# Designing a minibinder against a Vibrionaceae copper-binding protein

The target was a copper-binding protein from Vibrionaceae, or possibly one domain of it.

Target sequence: MKVFTLLALTLALSSTTAFAAGDHAGMNHDSMDMKNMADMDHSKMNHGKMEHGAMMSAVGMPAPAEQATQTIQVSLSDDMKLKFEPSLNLKQGDIVRFVIINNGQIPHEFSIGSIDEQKKHRDMMRSMPNMEHSDGSTISLKSGEKGEITWHFMGQPFVEVACNIPGHAEAGMKMNFVLAAK

Starting binder: EEESEDETPEVMREFFQALAELLKQLKEGKIEKKEYLEQVKEAKELIEERMAAAKRKIASADSPAARVSARRRYEAYPGLMTHLEWLMAEAEQ

Predicted complex (target, then binder):
Amino acid sequence: MKVFTLLALTLALSSTTAFAAGDHAGMNHDSMDMKNMADMDHSKMNHGKMEHGAMMSAVGMPAPAEQATQTIQVSLSDDMKLKFEPSLNLKQGDIVRFVIINNGQIPHEFSIGSIDEQKKHRDMMRSMPNMEHSDGSTISLKSGEKGEITWHFMGQPFVEVACNIPGHAEAGMKMNFVLAAK
Amino acid sequence: EEESEDETPEVMREFFQALAELLKQLKEGKIEKKEYLEQVKEAKELIEERMAAAKRKIASADSPAARVSARRRYEAYPGLMTHLEWLMAEAEQ
Repeated sequence: MKVFTLLALTLALSSTTAFAAGDHAGMNHDSMDMKNMADMDHSKMNHGKMEHGAMMSAVGMPAPAEQATQTIQVSLSDDMKLKFEPSLNLKQGDIVRFVIINNGQIPHEFSIGSIDEQKKHRDMMRSMPNMEHSDGSTISLKSGEKGEITWHFMGQPFVEVACNIPGHAEAGMKMNFVLAAK
Repeated sequence: EEESEDETPEVMREFFQALAELLKQLKEGKIEKKEYLEQVKEAKELIEERMAAAKRKIASADSPAARVSARRRYEAYPGLMTHLEWLMAEAEQ
């Protein structure tokens, strides 16, 4: 039985065709002015630790796991939702060890950043299919894989956690939250 | 006023759950690689048709709000297309 044939029939029956004539098409350009693709040469910057590799984010930086005062479990799954145990209730200055597992059949990612950083990350991911991306803010996990990120939250209070594999955040695999004041 | 749910998170989620089910069938030996790739190709064609329809809605929008809504629907599909291309490339290894 063809899985997508059944899905296509369902979606086609729900389609509508009402149009209104527009005077012009809107010009909506994706910004191609991102000069800072994640293509950085770290070999000449004495790259010794993650912090030295300039993984600076507007919402914090990586930290050693032994500095964490909280551990949060993250479940990634094919229902395109991020599940946290315990639920996120984070403050400025918190150092959190995230333990992540991919319980799905397809690859997933867990990434921490500002809303703008995550949007740029998703744009980059669309240009580099089949590449695994792991750094201090992001970990990619194949089906059944487990990993960790320890993050020191500081800076801007508006945080997005997401799977930035193409299409996943758009399907709901992201969560925005605000860091409480310390 | 007509509303479409084609580009909503729920519709996108259904696409990815269908992809996950298809991959599970391949891993369990219920379908062969050739049928898997054929179904992924058919999903690609479906998404291409929906992208073209969304693009026509952008061009025919009669207000800034209608244009933003139609563009948002269009922007949901590029990630799906990339993911399908990734699945095809991996299976061809």

Every structure and outcome here reflects a computer model's reading of the interface, and none was measured in a lab.

1. The first mutant, F16I with A20S, was predicted to be deleterious, so the starting binder remained the template, the design on which further swaps were made. Binder F16 had nestled among target M80, I106, G167, H168 and A171. The smaller isoleucine lost I106 and A171, while serine at 20 only grazed target D78. Poorer filling of this patch was a plausible cause.

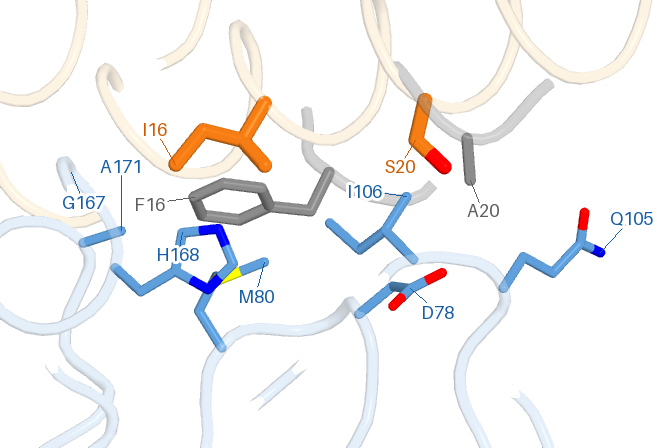
F16I and A20S, with old side chains gray, new ones orange, and target residues including D78, M80 and I106 blue. Here and below, any dashes link polar atoms that lie close in one sampled model; only those that persist from model to model count as bonds in the text.

2. Combining E14R, F15R and E21D was predicted to be strongly deleterious. Binder F15 had rested against target F4, L7 and L11, a greasy surface ill suited to charged arginine. None of the new side chains found a lasting partner, and the binder adopted a different pose.

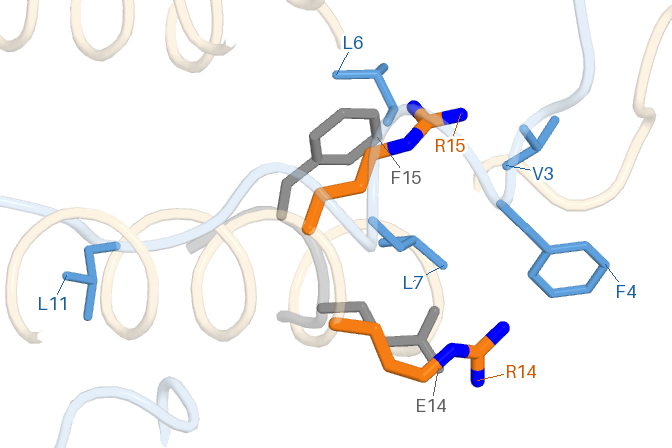
F15R and E14R, shown with target F4, L7 and L11.

3. For Q39D with T82E, the prediction was strongly deleterious. Binder Q39 lost its packing with target K2 and its hydrogen bond to the V3 backbone, and position 82 left target P166. Salt bridges from binder E38 and E42 to K2 also disappeared. Either new carboxylate may have been costly to bury.

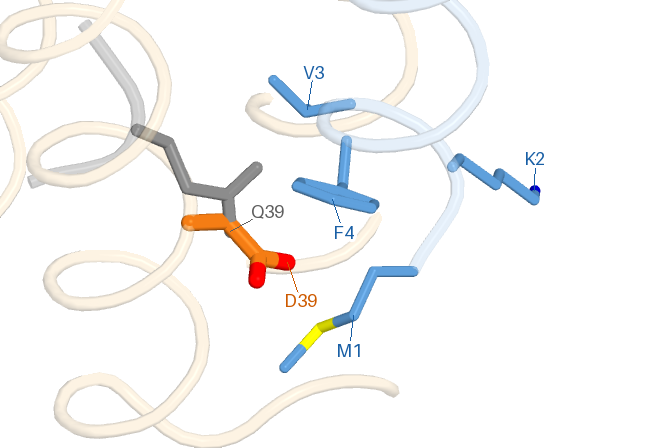
Q39D alongside target M1, K2, V3 and F4.

4. The R67Y, L80K and W86T mutant was predicted to be strongly deleterious. It could not be placed reliably on the target, leaving its contacts unknown. Binder W86 had covered target P107, P129 and N130, so removing that broad ring was one suspect, as was the new charge at 80.

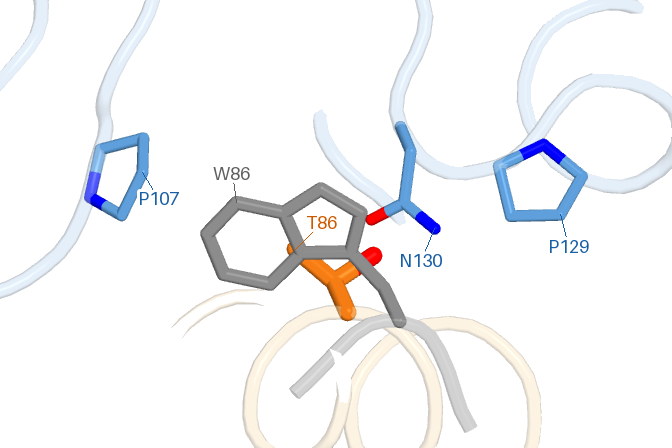
W86T overlaid on the template's pose, with target P107, P129 and N130.

5. Pairing Q39L with R71E gave a strongly deleterious prediction. Binder L39 met target F4 but lacked glutamine's hydrogen bond, and binder F15, A18 and L19 all lost F4. With position 71 making no stable contact, the rearrangement around F4 seemed the likelier cause.

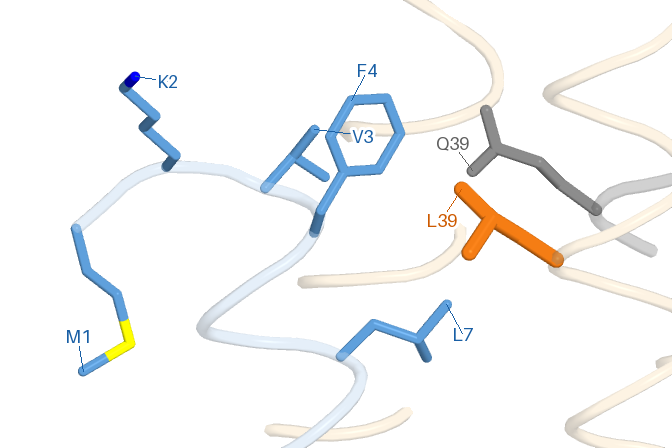
Q39L with target K2, V3, F4 and L7.

6. E3K and A59M together were predicted to be neutral, and the template stayed. Neither binder position engaged the target consistently, before or after. The pose moved, gaining contact with target E170 while binder F15 lost target L11 and binder E38 lost its salt bridge.

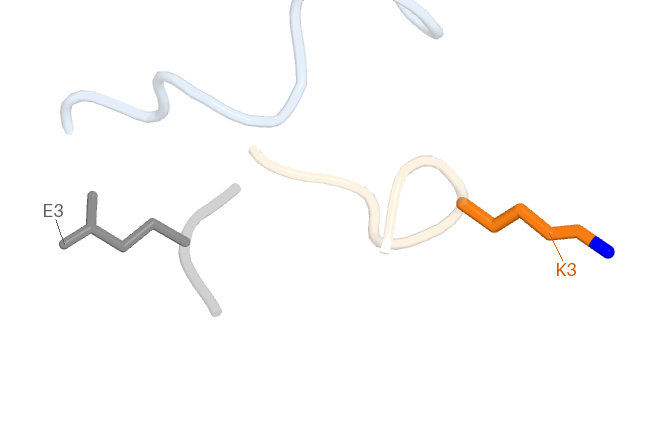
E3K, with the old binder overlaid on the new pose and no target residue near enough to draw.

7. A20L plus E75Y was predicted to be strongly deleterious. No trustworthy pose emerged. Binder A20 had sat against target D78, whereas binder E75 had no regular partner, so leucine may have been too bulky for the space alanine occupied.

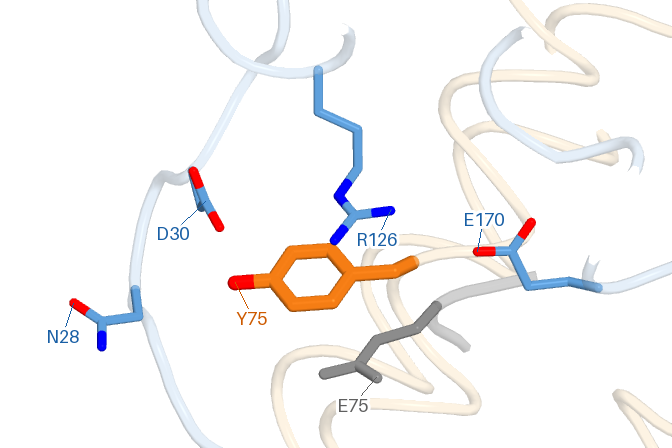
E75Y with target N28, D30, R126 and E170.

8. The double tyrosine mutant, K27Y and Q39Y, was predicted to be deleterious. Binder K27 had hydrogen-bonded to the side chain and backbone of target Q105, which tyrosine merely brushed. Binder Y39 lost target K2 and V3, and binder F15 left the target's hydrophobic helix. The rigid rings apparently could not stand in for flexible polar side chains.

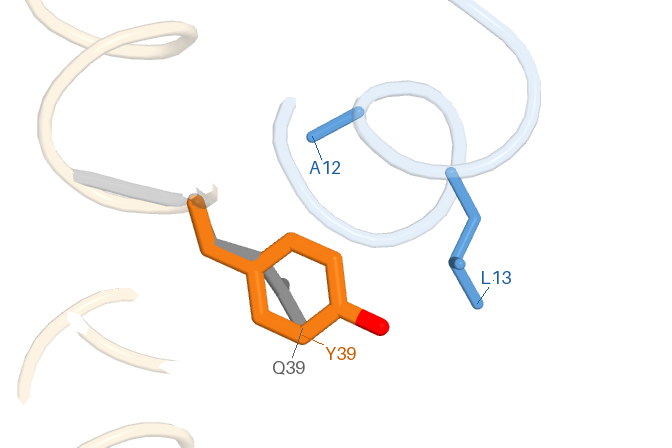
Q39Y with target A12 and L13, the old binder overlaid on the new pose.

9. E2P with P9I was predicted to be beneficial, and this mutant became the template. Binder P9 had only skimmed target E170 and A171, whereas isoleucine settled against A171. Binder H83 also gained a hydrogen bond to the backbone of target P166. Added nonpolar contact may have helped, although the accompanying swap at position 2, outside the interface, could also have contributed.

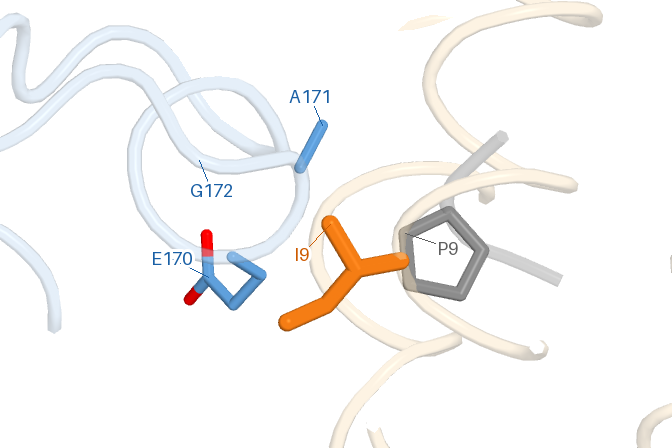
P9I beside target E170, A171 and G172.

10. Adding A52H, K55F and W86F was predicted to be deleterious. In the template, binder W86 lay against target M125, P129 and P166, but phenylalanine made only glancing contact with target N130. Binder H83 lost its bond to P166, and the other swaps added little contact. This site seemed to prefer tryptophan's larger ring.

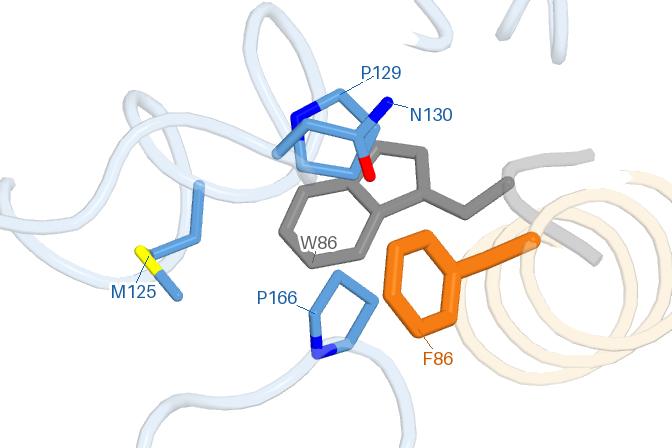
W86F with target M125, P129, N130 and P166.

11. The prediction for M12L with L19M was neutral, and neither swap was kept. Binder L12 retained target A171 and added E170, while binder M19 retained target F4 but lost I106. Both swaps preserved hydrophobic character, and their gains and losses may have cancelled.

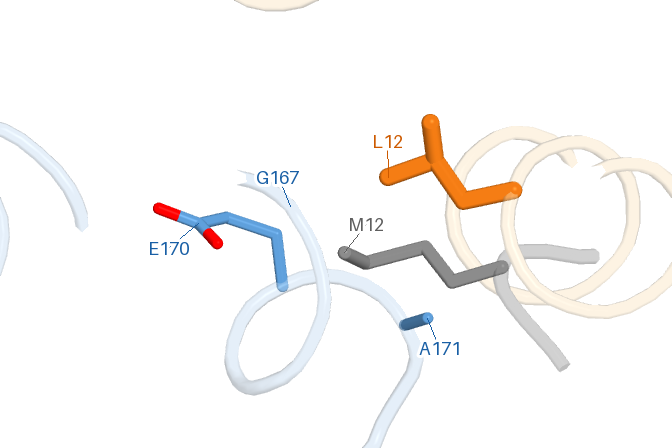
M12L near target G167, E170 and A171.

12. R13E and E14V were jointly predicted to be deleterious. Binder R13 had sat near the like-charged target K81, and glutamate turned that pairing into a salt bridge, while binder V14 met target L7. However, arginine's hydrogen bonds to the backbones of target D79 and A171 vanished, along with its packing across D79, M80 and K81. Those contacts probably mattered more than matching charges.

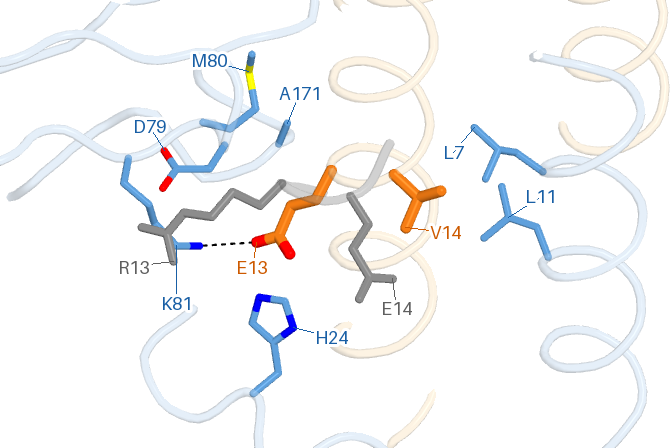
R13E and E14V with target L7, D79, M80, K81 and A171.

13. The mutant carrying H83F and E92Q was predicted to be beneficial and took over as the template. Binder H83 had hydrogen-bonded to target P166 and H168. Phenylalanine gave up those bonds but stayed against H168 and reached target I106, M131 and I165. Since position 92 had no stable contact, a better match to this mostly nonpolar pocket was the likeliest explanation.

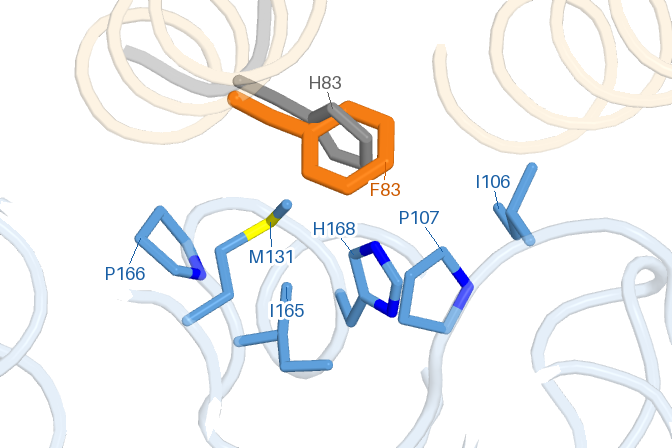
H83F among target I106, M131, I165 and H168.

14. M12L with G79S was predicted to be neutral, leaving the template unchanged. Binder L12 again added target E170, and binder S79 came to rest on target P166. These extra contacts brought no evident advantage.

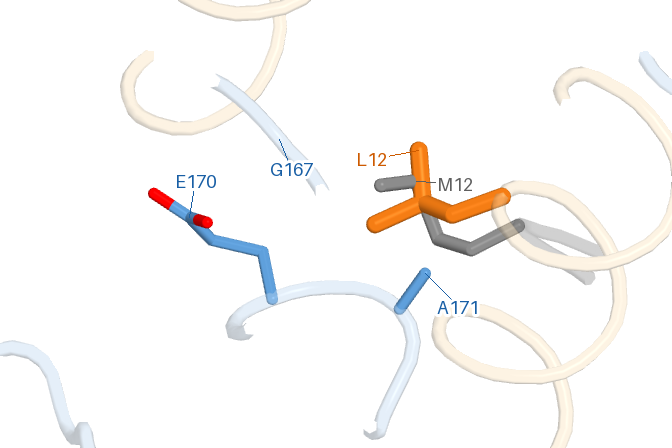
M12L alongside target G167, E170 and A171.

15. Together, M12L, T82I and E90K were predicted to be beneficial, and all were kept. Binder L12 still touched target A171, binder I82 retained target R126 and P166, and binder K90 had no lasting partner. As the pose adjusted, binder A20 gained target Q105 and I106, and binder L23 gained Q105. Isoleucine may have suited the proline ring better than threonine did, but the contacts did not single out any swap.

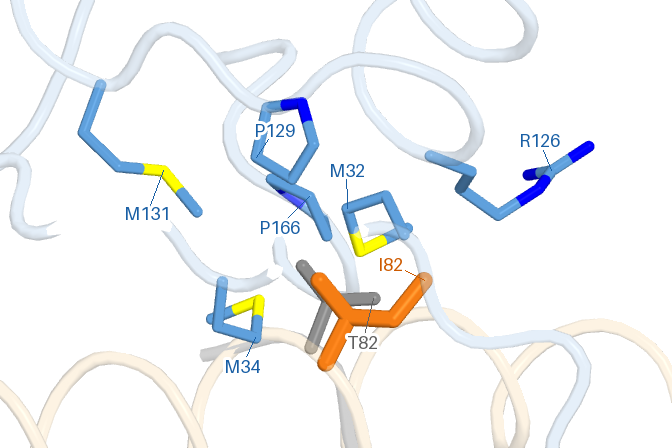
T82I with target R126, P129, M131 and P166, the old binder overlaid on the new pose.

That last mutant was the best design overall, predicted to be far better than the start. It carried E2P, P9I, M12L, T82I, H83F, E90K and E92Q.

Final binder: EPESEDETIEVLREFFQALAELLKQLKEGKIEKKEYLEQVKEAKELIEERMAAAKRKIASADSPAARVSARRRYEAYPGLMIFLEWLMAKAQQ

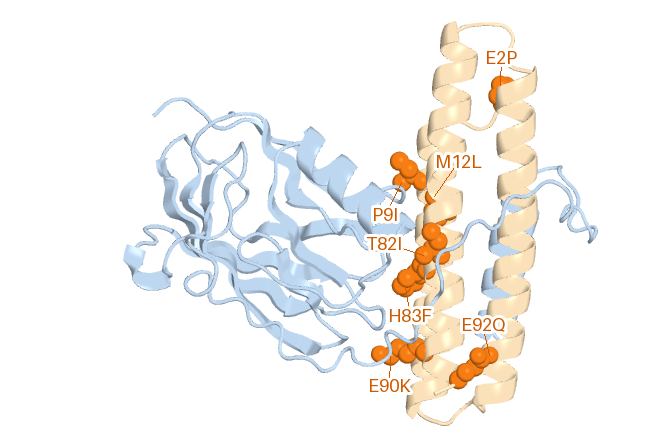
The final complex, with the target pale blue, the binder pale orange, and side chains that differ from the start as orange spheres.

The predictions favored a binder whose first and third helices covered the target's loops with nonpolar side chains. On the first helix, that meant aromatic F16 against target M80, I106, H168 and A171, with leucine or methionine at 12 and a small alanine at 20. Binder R13 supplied hydrogen bonds to the target backbone despite the nearby positive charge. On the third helix, the favored set was I82 on target R126 and P166, F83 among target I106, I165 and H168, and a broad W86 over target M40, P107 and M131.

Because swaps always came in groups, the lessons for single positions remain inferences. Mutants fared worse when they shrank binder F16 or W86, enlarged A20, put charge at 15 or 82, or removed the hydrogen bonds of R13 or K27. So did every mutant that replaced Q39, although that residue lay outside the final interface. Overall, the predictions favored keeping the large aromatic rings and backbone-binding arginine while adding well-fitting hydrophobic side chains beside them.